# An antibody Fv against a Burkholderiales acyl carrier protein

Target sequence: MTTTTLAGIRQAVIDSVQAIAPEADFAALDPRRPFREELDLDSFDFLNVLIELHARLGVEIPEADYARVGTLEALLAYLAARLDARSGP

Starting Fv, heavy-chain and light-chain variable domains: VH: EVQLVESGGGVVQPGGSLRLSCVASGFTSSDDGINWVRQAPGKGLEWVAFVWLGGNEKYYAESVRGRFTISRDDSKNTVFLQMDSLRPEDTAIYYCAKQGTYVKPNGVVYVMDHWGQGTLVTVSS VL: QSALTQPASVSGSPGQSITISCTGTSSDVEDLDHASWYRQHPGEAPKAIIFDVSKRLSGISNRFSGSKFGNTASLTISGLQAEDEADYYCAADGPGYATLFGGGTKVTVL

Predicted starting complex, target first:
């Protein structure tokens, strides 16, 4: 079991999105804007990304939280809190 | 403590190339990144490029996109800035700066918490 | 041009307090929720002093404080000393992982 770091969470998000949308360009992504719009993902794509994240990280994001994970930065902070991958002192 | 040392600056003609190096020593984290920031003589700070230490994503200012390439060699704790098609307006002191990463309950915050002393690049005939 | 507007200069006498403003001027800087401040003494590299609006970096005197109101961040230096004479830059998050810097403020201690 790999120690979870923010870098590891970020890579898991990248891998999950690219499993669904292989042409996604994270170099062009603004981490504070809605990533569905930035990456042209429909609602089914979004759901499948969350399924991929669940498989990779063991975190299930309930529908009540979907509005809170719409940007890359918000998703990273959410996953970090769920995995206890918080910043140091 | 983290220390950053830039090298590779010099004088070059317009259209020429230079490769800058930033050697990191001390503790760094895969959650951090390295920026290049430049400062033209008598001017302010301008962000140039960024790369994560724990990832492959790279980012560039529009003014250098297509001409500059950031890369790293983890075996040497070194980040490079390859500068091609240099122009007089690229003349500046180039700093490398470590981006510290801090997670909050509702977001992630960054700050350039360690800087090198800079290396001078002069582009002139 | 700078996406962040700072005054070109601010001056004060030893012991006084001064405030440097930093106002967002482009759509990429709608607010300054993560504003940071850097100090640069002549001939030296910049040094971070404040991040996340009001958090001081380790080793930075409590004479330095940061705040935000609307689309303007402020750095206040109380008990002004000769060593505070430097250039000061605010910074904010730009598109992607870009950092947007203000044009800089020269602080002069009279």

The site spans helical target residues, including Leu6, Arg10, Ile14 and Glu73 to Ala77, and a loop from Leu29 to Arg33. Initially the heavy chain meets the helix bearing Leu6, and the light chain meets the loop. Numbering is sequential along each chain, rather than by an antibody convention.

All structures and binding effects here are computed, not measured. Each step modifies the template, the best design so far.

## Step 1. Heavy-chain positions 30, 102 and 106

Heavy-chain Ser30Ala, Tyr102Asn and Asn106Ile come together. Ser30 grazes target Thr5 and Ala7, Asn106 grazes target Ala77, and Tyr102 has no stable contact. With these substitutions, the predicted hold on the target loosens sharply, and the template stays. No reliable binding geometry emerges. Such sparse contacts do not explain the loss, though Tyr102 might support the shape of CDR-H3.

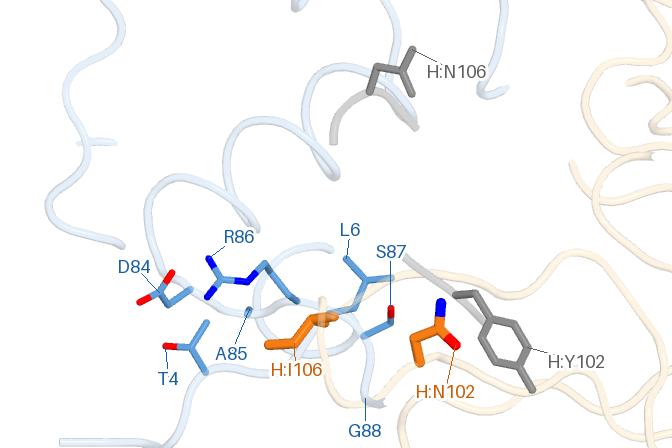
Heavy-chain Asn106Ile and Tyr102Asn, overlaid on the template pose near target Leu6 and Asp84 to Gly88, with old side chains gray, new ones orange and target residues blue. Here and below, any dashes link polar atoms that lie close in one sampled model; the text follows the consensus of the predictions, so the two can differ.

## Step 2. Heavy-chain position 57

Heavy-chain Glu57Phe replaces a CDR-H2 residue resting against target Ile14. The variant is predicted to be much the weaker binder and is dropped. It cannot be placed with confidence. A ring might seem to suit isoleucine, but it may be too bulky, or the acid may be useful near target Arg10.

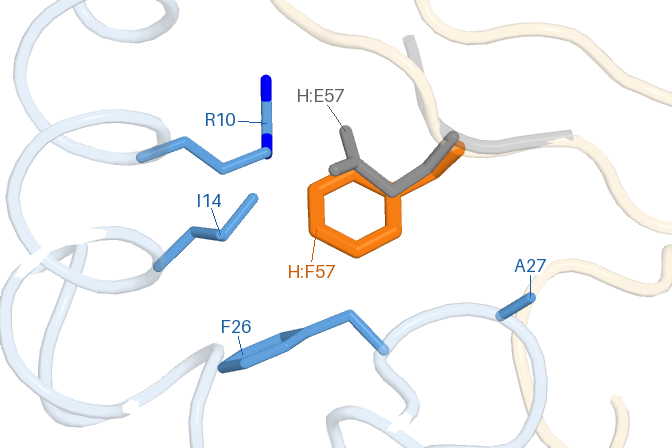
Heavy-chain Glu57Phe, overlaid on the template pose beside target Arg10, Ile14, Phe26 and Ala27.

## Step 3. Heavy-chain positions 52 and 54

Heavy-chain Trp52Asp accompanies Gly54Met. Trp52 lies against target Arg10, while Gly54 skims target Ala7. Introducing the pair greatly decreases predicted affinity, and neither is kept. The docking is again uncertain. Aspartate cannot reproduce the broad surface an indole offers arginine, and methionine may crowd the helix; either could be responsible.

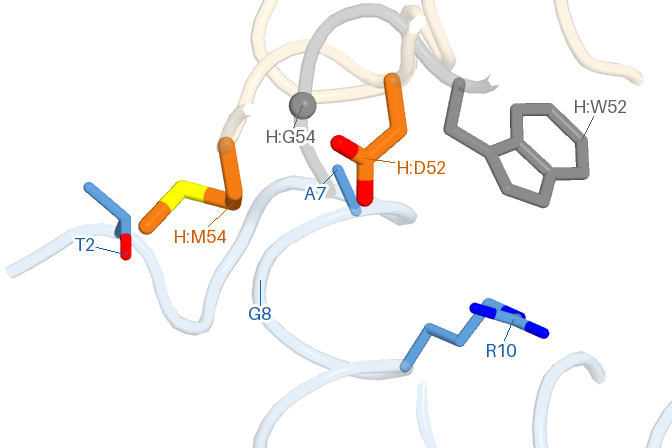
Heavy-chain Trp52Asp and Gly54Met with target Ala7, Gly8 and Arg10.

## Step 4. Heavy-chain position 110

Heavy-chain Tyr110Phe removes the hydroxyl from a residue lightly touching target Arg10 and Glu73. With it, the modelled hold loosens, so tyrosine stays. Phenylalanine makes no lasting contact, suggesting that the hydroxyl is what engages these charged neighbours.

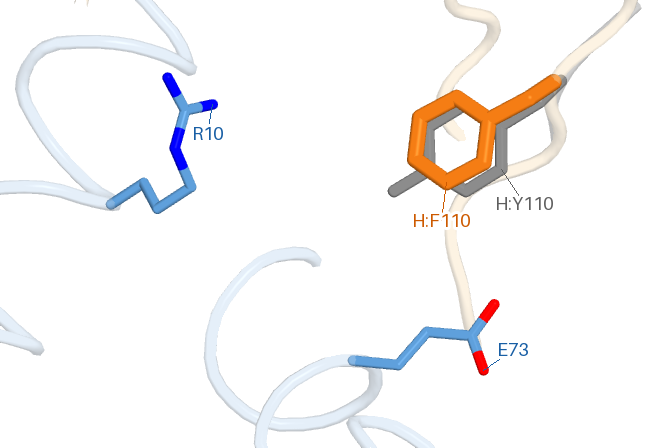
Heavy-chain Tyr110Phe with target Arg10 and Glu73.

## Step 5. Heavy-chain position 106, light-chain positions 34 and 95

Heavy-chain Asn106Asp joins light-chain His34Tyr and Pro95Ala. Asn106 brushes target Ala77, Pro95 brushes target Asp30 and Arg32, and His34 has no regular partner. The variant is the stronger binder in the model and becomes the template.

Tyr34 now lies against target Arg32 and Ala95 against target Asp30, while Asp106 remains peripheral. Heavy-chain Tyr110 packs against and hydrogen-bonds to target Glu73. Backbone hydrogen bonding to target Arg32 passes from light-chain Gly94 and Gly96 to heavy-chain Val108. Closer packing around the target loop may explain the gain, but no substitution is isolated.

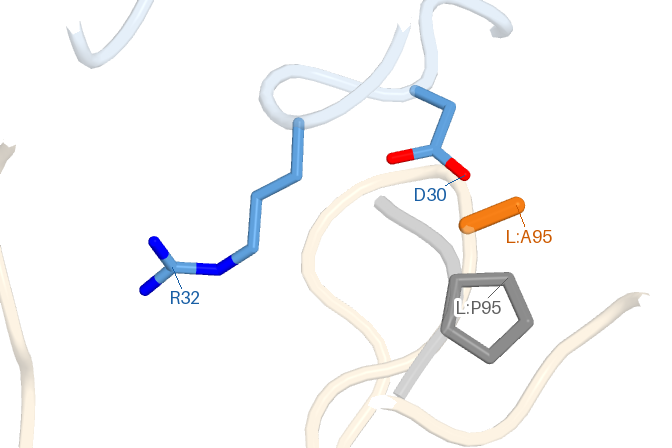
Light-chain Pro95Ala with target Asp30 and Arg32.

## Step 6. Heavy-chain position 103, light-chain position 31

Heavy-chain Val103Tyr is paired with light-chain Asp31Ser. The valine sits against target Ala77, and the aspartate just reaches target Arg32. Introducing them decreases computed affinity, and the template stands. Tyr103 meets target Leu6, heavy-chain Val108 loses that contact, and Ser31 disengages. The ring may displace Val108, and removing an acid near arginine may also cost something.

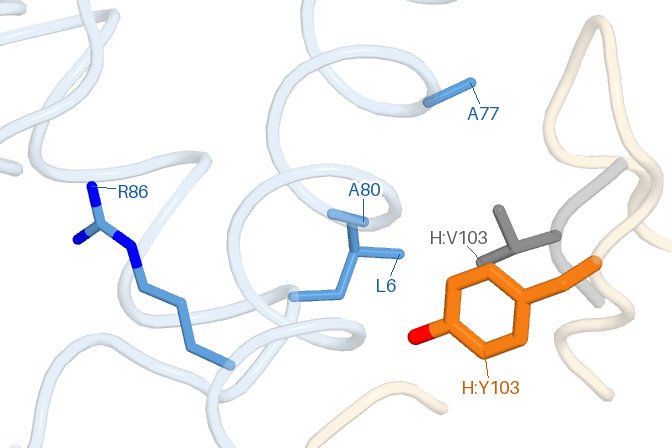
Heavy-chain Val103Tyr with target Leu6, Ala77, Ala80 and Arg86.

## Step 7. Heavy-chain position 30

Heavy-chain Ser30Leu enlarges a residue at the fringe of target Thr5 and Ala7. With it, the predicted hold is essentially unchanged, and serine is retained. Leucine only skims target Ala7, so its extra surface probably remains exposed.

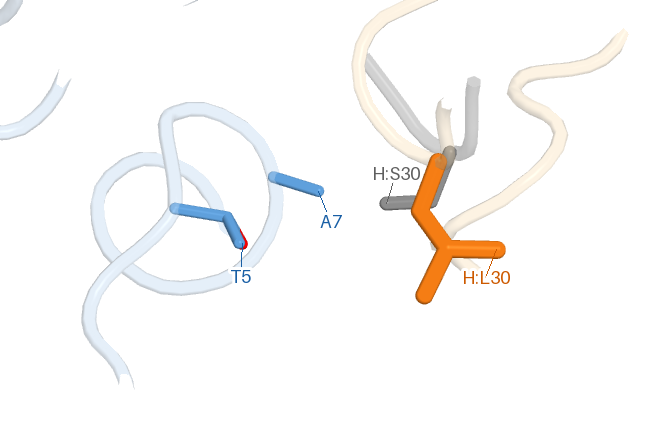
Heavy-chain Ser30Leu with target Thr5 and Ala7.

## Step 8. Light-chain position 34

Light-chain Tyr34Leu replaces the ring lying against target Arg32. This variant is expected to be the weaker binder and is set aside. Leucine still reaches Arg32, but light-chain Ala95 loses target Asp30. In this template, a flat ring may position the arginine and its loop better than a branched chain does.

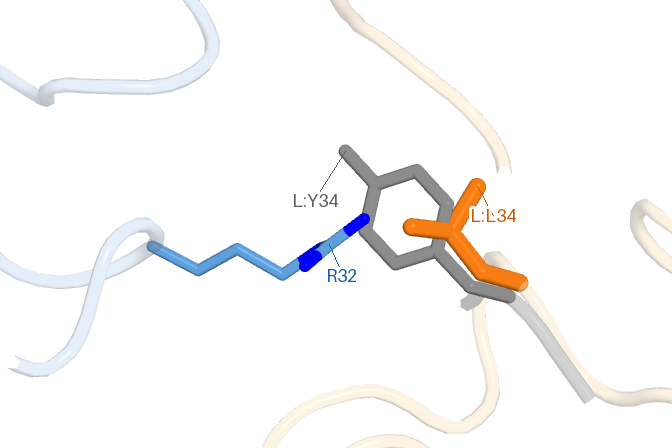
Light-chain Tyr34Leu with target Arg32.

## Step 9. Heavy-chain position 108, light-chain position 34

Heavy-chain Val108Asn comes with light-chain Tyr34Gln. Both old residues contact target Arg32, Val108 through its backbone, and the valine also packs against target Leu6. Introducing the pair lowers predicted affinity, leaving the template in place.

Asn108 shifts to target Ala77, and Gln34 has no persistent contact. Light-chain Gly96 regains its bond to target Arg32, but heavy-chain Val103 loses target Ala77, heavy-chain Tyr110 its bond to target Arg10, and light-chain Ala95 target Asp30. A polar amide plausibly suits the Leu6 patch poorly, although the effects cannot be separated.

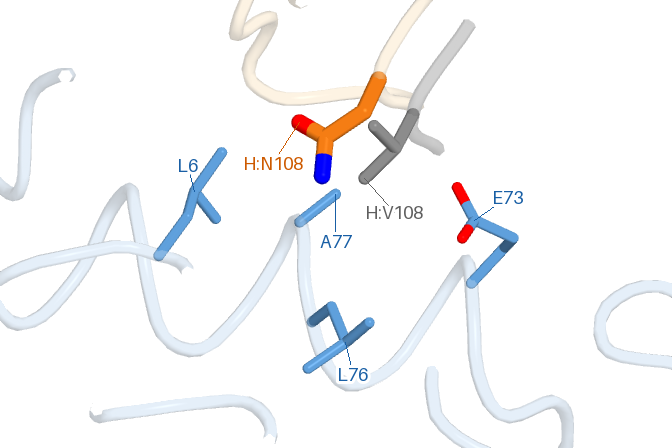
Heavy-chain Val108Asn with target Leu6, Glu73, Leu76 and Ala77.

## Step 10. Light-chain positions 34 and 93

Light-chain Tyr34Gln is combined with Asp93Leu. Both old residues pack against target Arg32, and Asp93 forms a salt bridge with it. With these substitutions, the computed hold tightens, and both enter the template.

Leu93 covers target Pro31 and Arg32 and hydrogen-bonds to the latter through backbone. Gln34 stays disengaged, and heavy-chain Val108 loses its bond to Arg32. Nonpolar packing may outweigh the lost salt bridge and ring contact, though leucine is not tested alone.

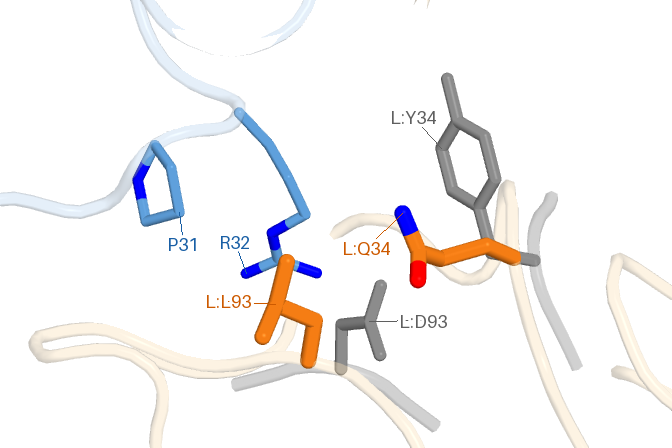
Light-chain Asp93Leu and Tyr34Gln with target Pro31 and Arg32.

## Step 11. Heavy-chain position 107

Heavy-chain Gly107Arg adds a side chain where glycine skims target Glu73, Ala74 and Ala77. The variant is predicted to be the stronger binder and is carried forward.

Arg107 packs against Glu73, with no salt bridge evident. Heavy-chain Val108 gains a backbone-to-backbone hydrogen bond with Glu73 and packing against target Leu76 and Ala77, while heavy-chain Val103 releases target Leu6. Replacing flexible glycine probably helps seat CDR-H3 on this helix, perhaps aided by complementary charge.

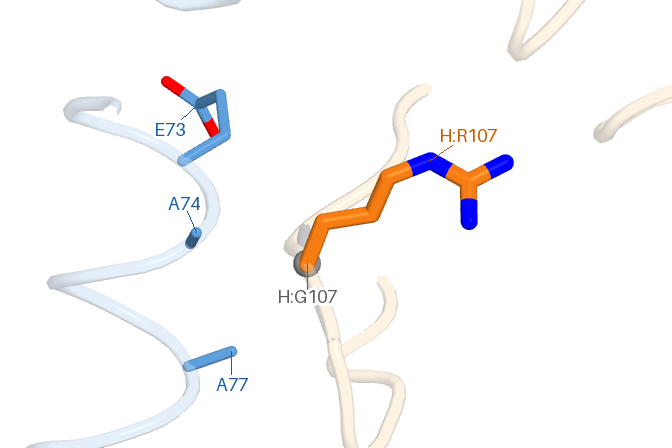
Heavy-chain Gly107Arg with target Glu73, Ala74 and Ala77.

## Step 12. Heavy-chain position 110

Heavy-chain Tyr110Phe returns, with tyrosine now hydrogen-bonded to target Arg10 and Glu73 and packed against the latter. Introducing it decreases modelled affinity, so tyrosine remains. The ring still meets Glu73 but cannot make those bonds, and heavy-chain Val108 takes over from Arg107 in packing against Glu73. As in step 4, the hydroxyl appears to matter.

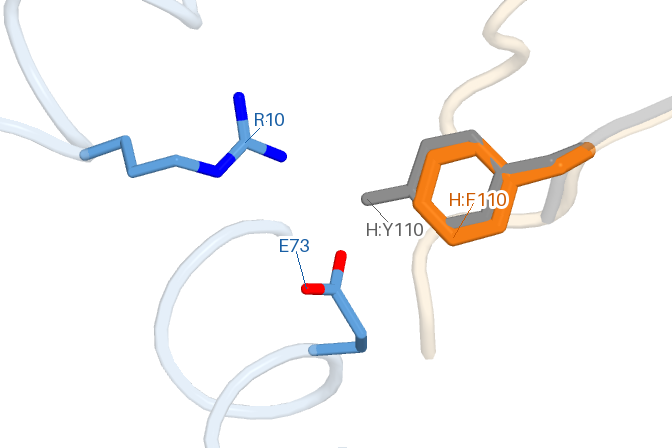
Heavy-chain Tyr110Phe with target Arg10 and Glu73.

## Step 13. Light-chain position 30

Light-chain Glu30Asp shortens an acid in marginal contact with target Arg32. With it, the predicted hold tightens, giving a new template. Aspartate is equally marginal. Heavy-chain Val103 recovers target Leu6 and Val108 adds target Glu73, while light-chain Leu93 loses its bond to target Arg32. Local contacts do not explain the gain, which may reflect a small repositioning of the Fv.

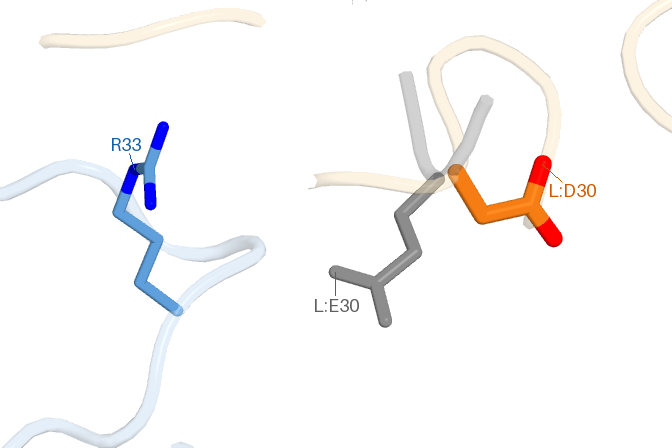
Light-chain Glu30Asp with target Arg33.

## Step 14. Heavy-chain position 31

Heavy-chain Asp31Phe replaces a residue that touches target Leu6 and hydrogen-bonds to the backbone of Leu6 and Ala7. The variant is computed to be the weaker binder and is not adopted. Phenylalanine packs against both without those bonds, and heavy-chain Val108 loses packing against target Glu73. Aspartate probably caps free amide groups at the start of the helix, which a ring cannot do.

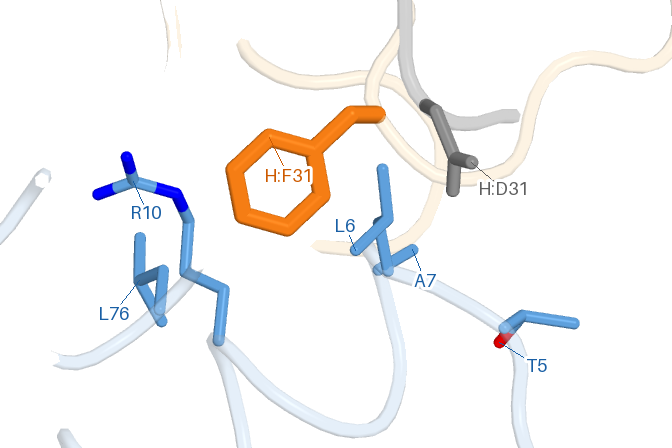
Heavy-chain Asp31Phe with target Thr5, Leu6, Ala7, Arg10 and Leu76.

## Step 15. Heavy-chain position 107, light-chain positions 29 and 30

Heavy-chain Arg107Phe accompanies light-chain Val29His and Asp30Asn. Arg107 lies against target Glu73, Val29 against target Arg32 and Arg33, and Asp30 grazes target Arg32. Introducing all three decreases predicted affinity, and the template is kept.

Phe107 still meets Glu73, but His29 disengages. Light-chain Asn30, Asp31 and Leu93 gain backbone hydrogen bonds to target Arg32, and Asp31 forms a salt bridge with target Arg33. These gains apparently fail to offset the lost valine packing or the altered charges.

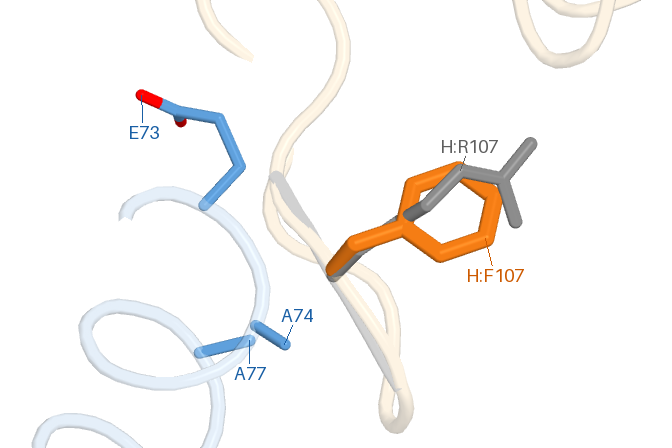
Heavy-chain Arg107Phe with target Glu73, Ala74 and Ala77.

## The resulting design

The best design, from step 13, is: VH: EVQLVESGGGVVQPGGSLRLSCVASGFTSSDDGINWVRQAPGKGLEWVAFVWLGGNEKYYAESVRGRFTISRDDSKNTVFLQMDSLRPEDTAIYYCAKQGTYVKPDRVVYVMDHWGQGTLVTVSS VL: QSALTQPASVSGSPGQSITISCTGTSSDVDDLDQASWYRQHPGEAPKAIIFDVSKRLSGISNRFSGSKFGNTASLTISGLQAEDEADYYCAALGAGYATLFGGGTKVTVL

It carries heavy-chain Asn106Asp and Gly107Arg and light-chain Glu30Asp, His34Gln, Asp93Leu and Pro95Ala. Its interface is modelled with confidence, and it is predicted to bind far better than the starting Fv.

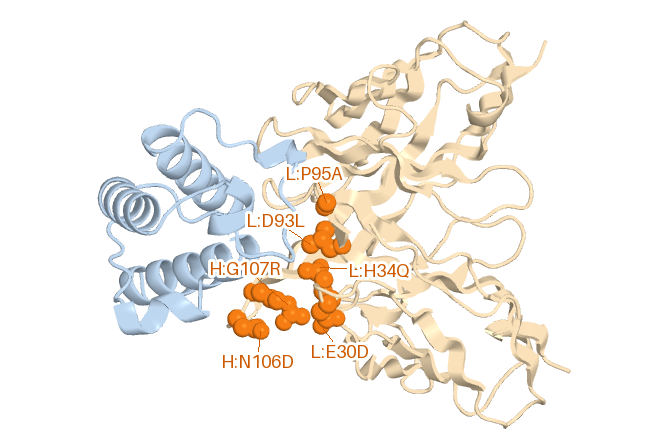
The final complex, with target pale blue, binder pale orange and side chains that differ from the start as orange spheres.

## What this target wants from a binder

On the heavy chain, the predictions favor Asp31 against the target's Leu6 and Ala7 backbone, and the Tyr110 hydroxyl between target Arg10 and Glu73. They favor keeping Trp52 against target Arg10 and Glu57 against target Ile14. The compact valines at 103 and 108 suit the nonpolar patch of target Leu6, Leu76 and Ala77, with Arg107 beside target Glu73.

On the light chain, the favored design combines nonpolar packing with nearby acids. Val29, Leu93, Ala95 and Tyr97 cover target Asp30 to Arg33, while Asp28 and Asp31 pair with target Arg33 and Arg32, respectively. Aspartate is preferred to glutamate at position 30.

The predictions discourage phenylalanine at heavy-chain 31, 57 and 110. Less certainly, because the substitutions come in groups, they discourage bulk at heavy-chain 54 and 103 and polar replacements at heavy-chain 52 and 108 or light-chain 29. Added hydrophobic surface appears useful only where it packs without sacrificing well-placed hydrogen bonds.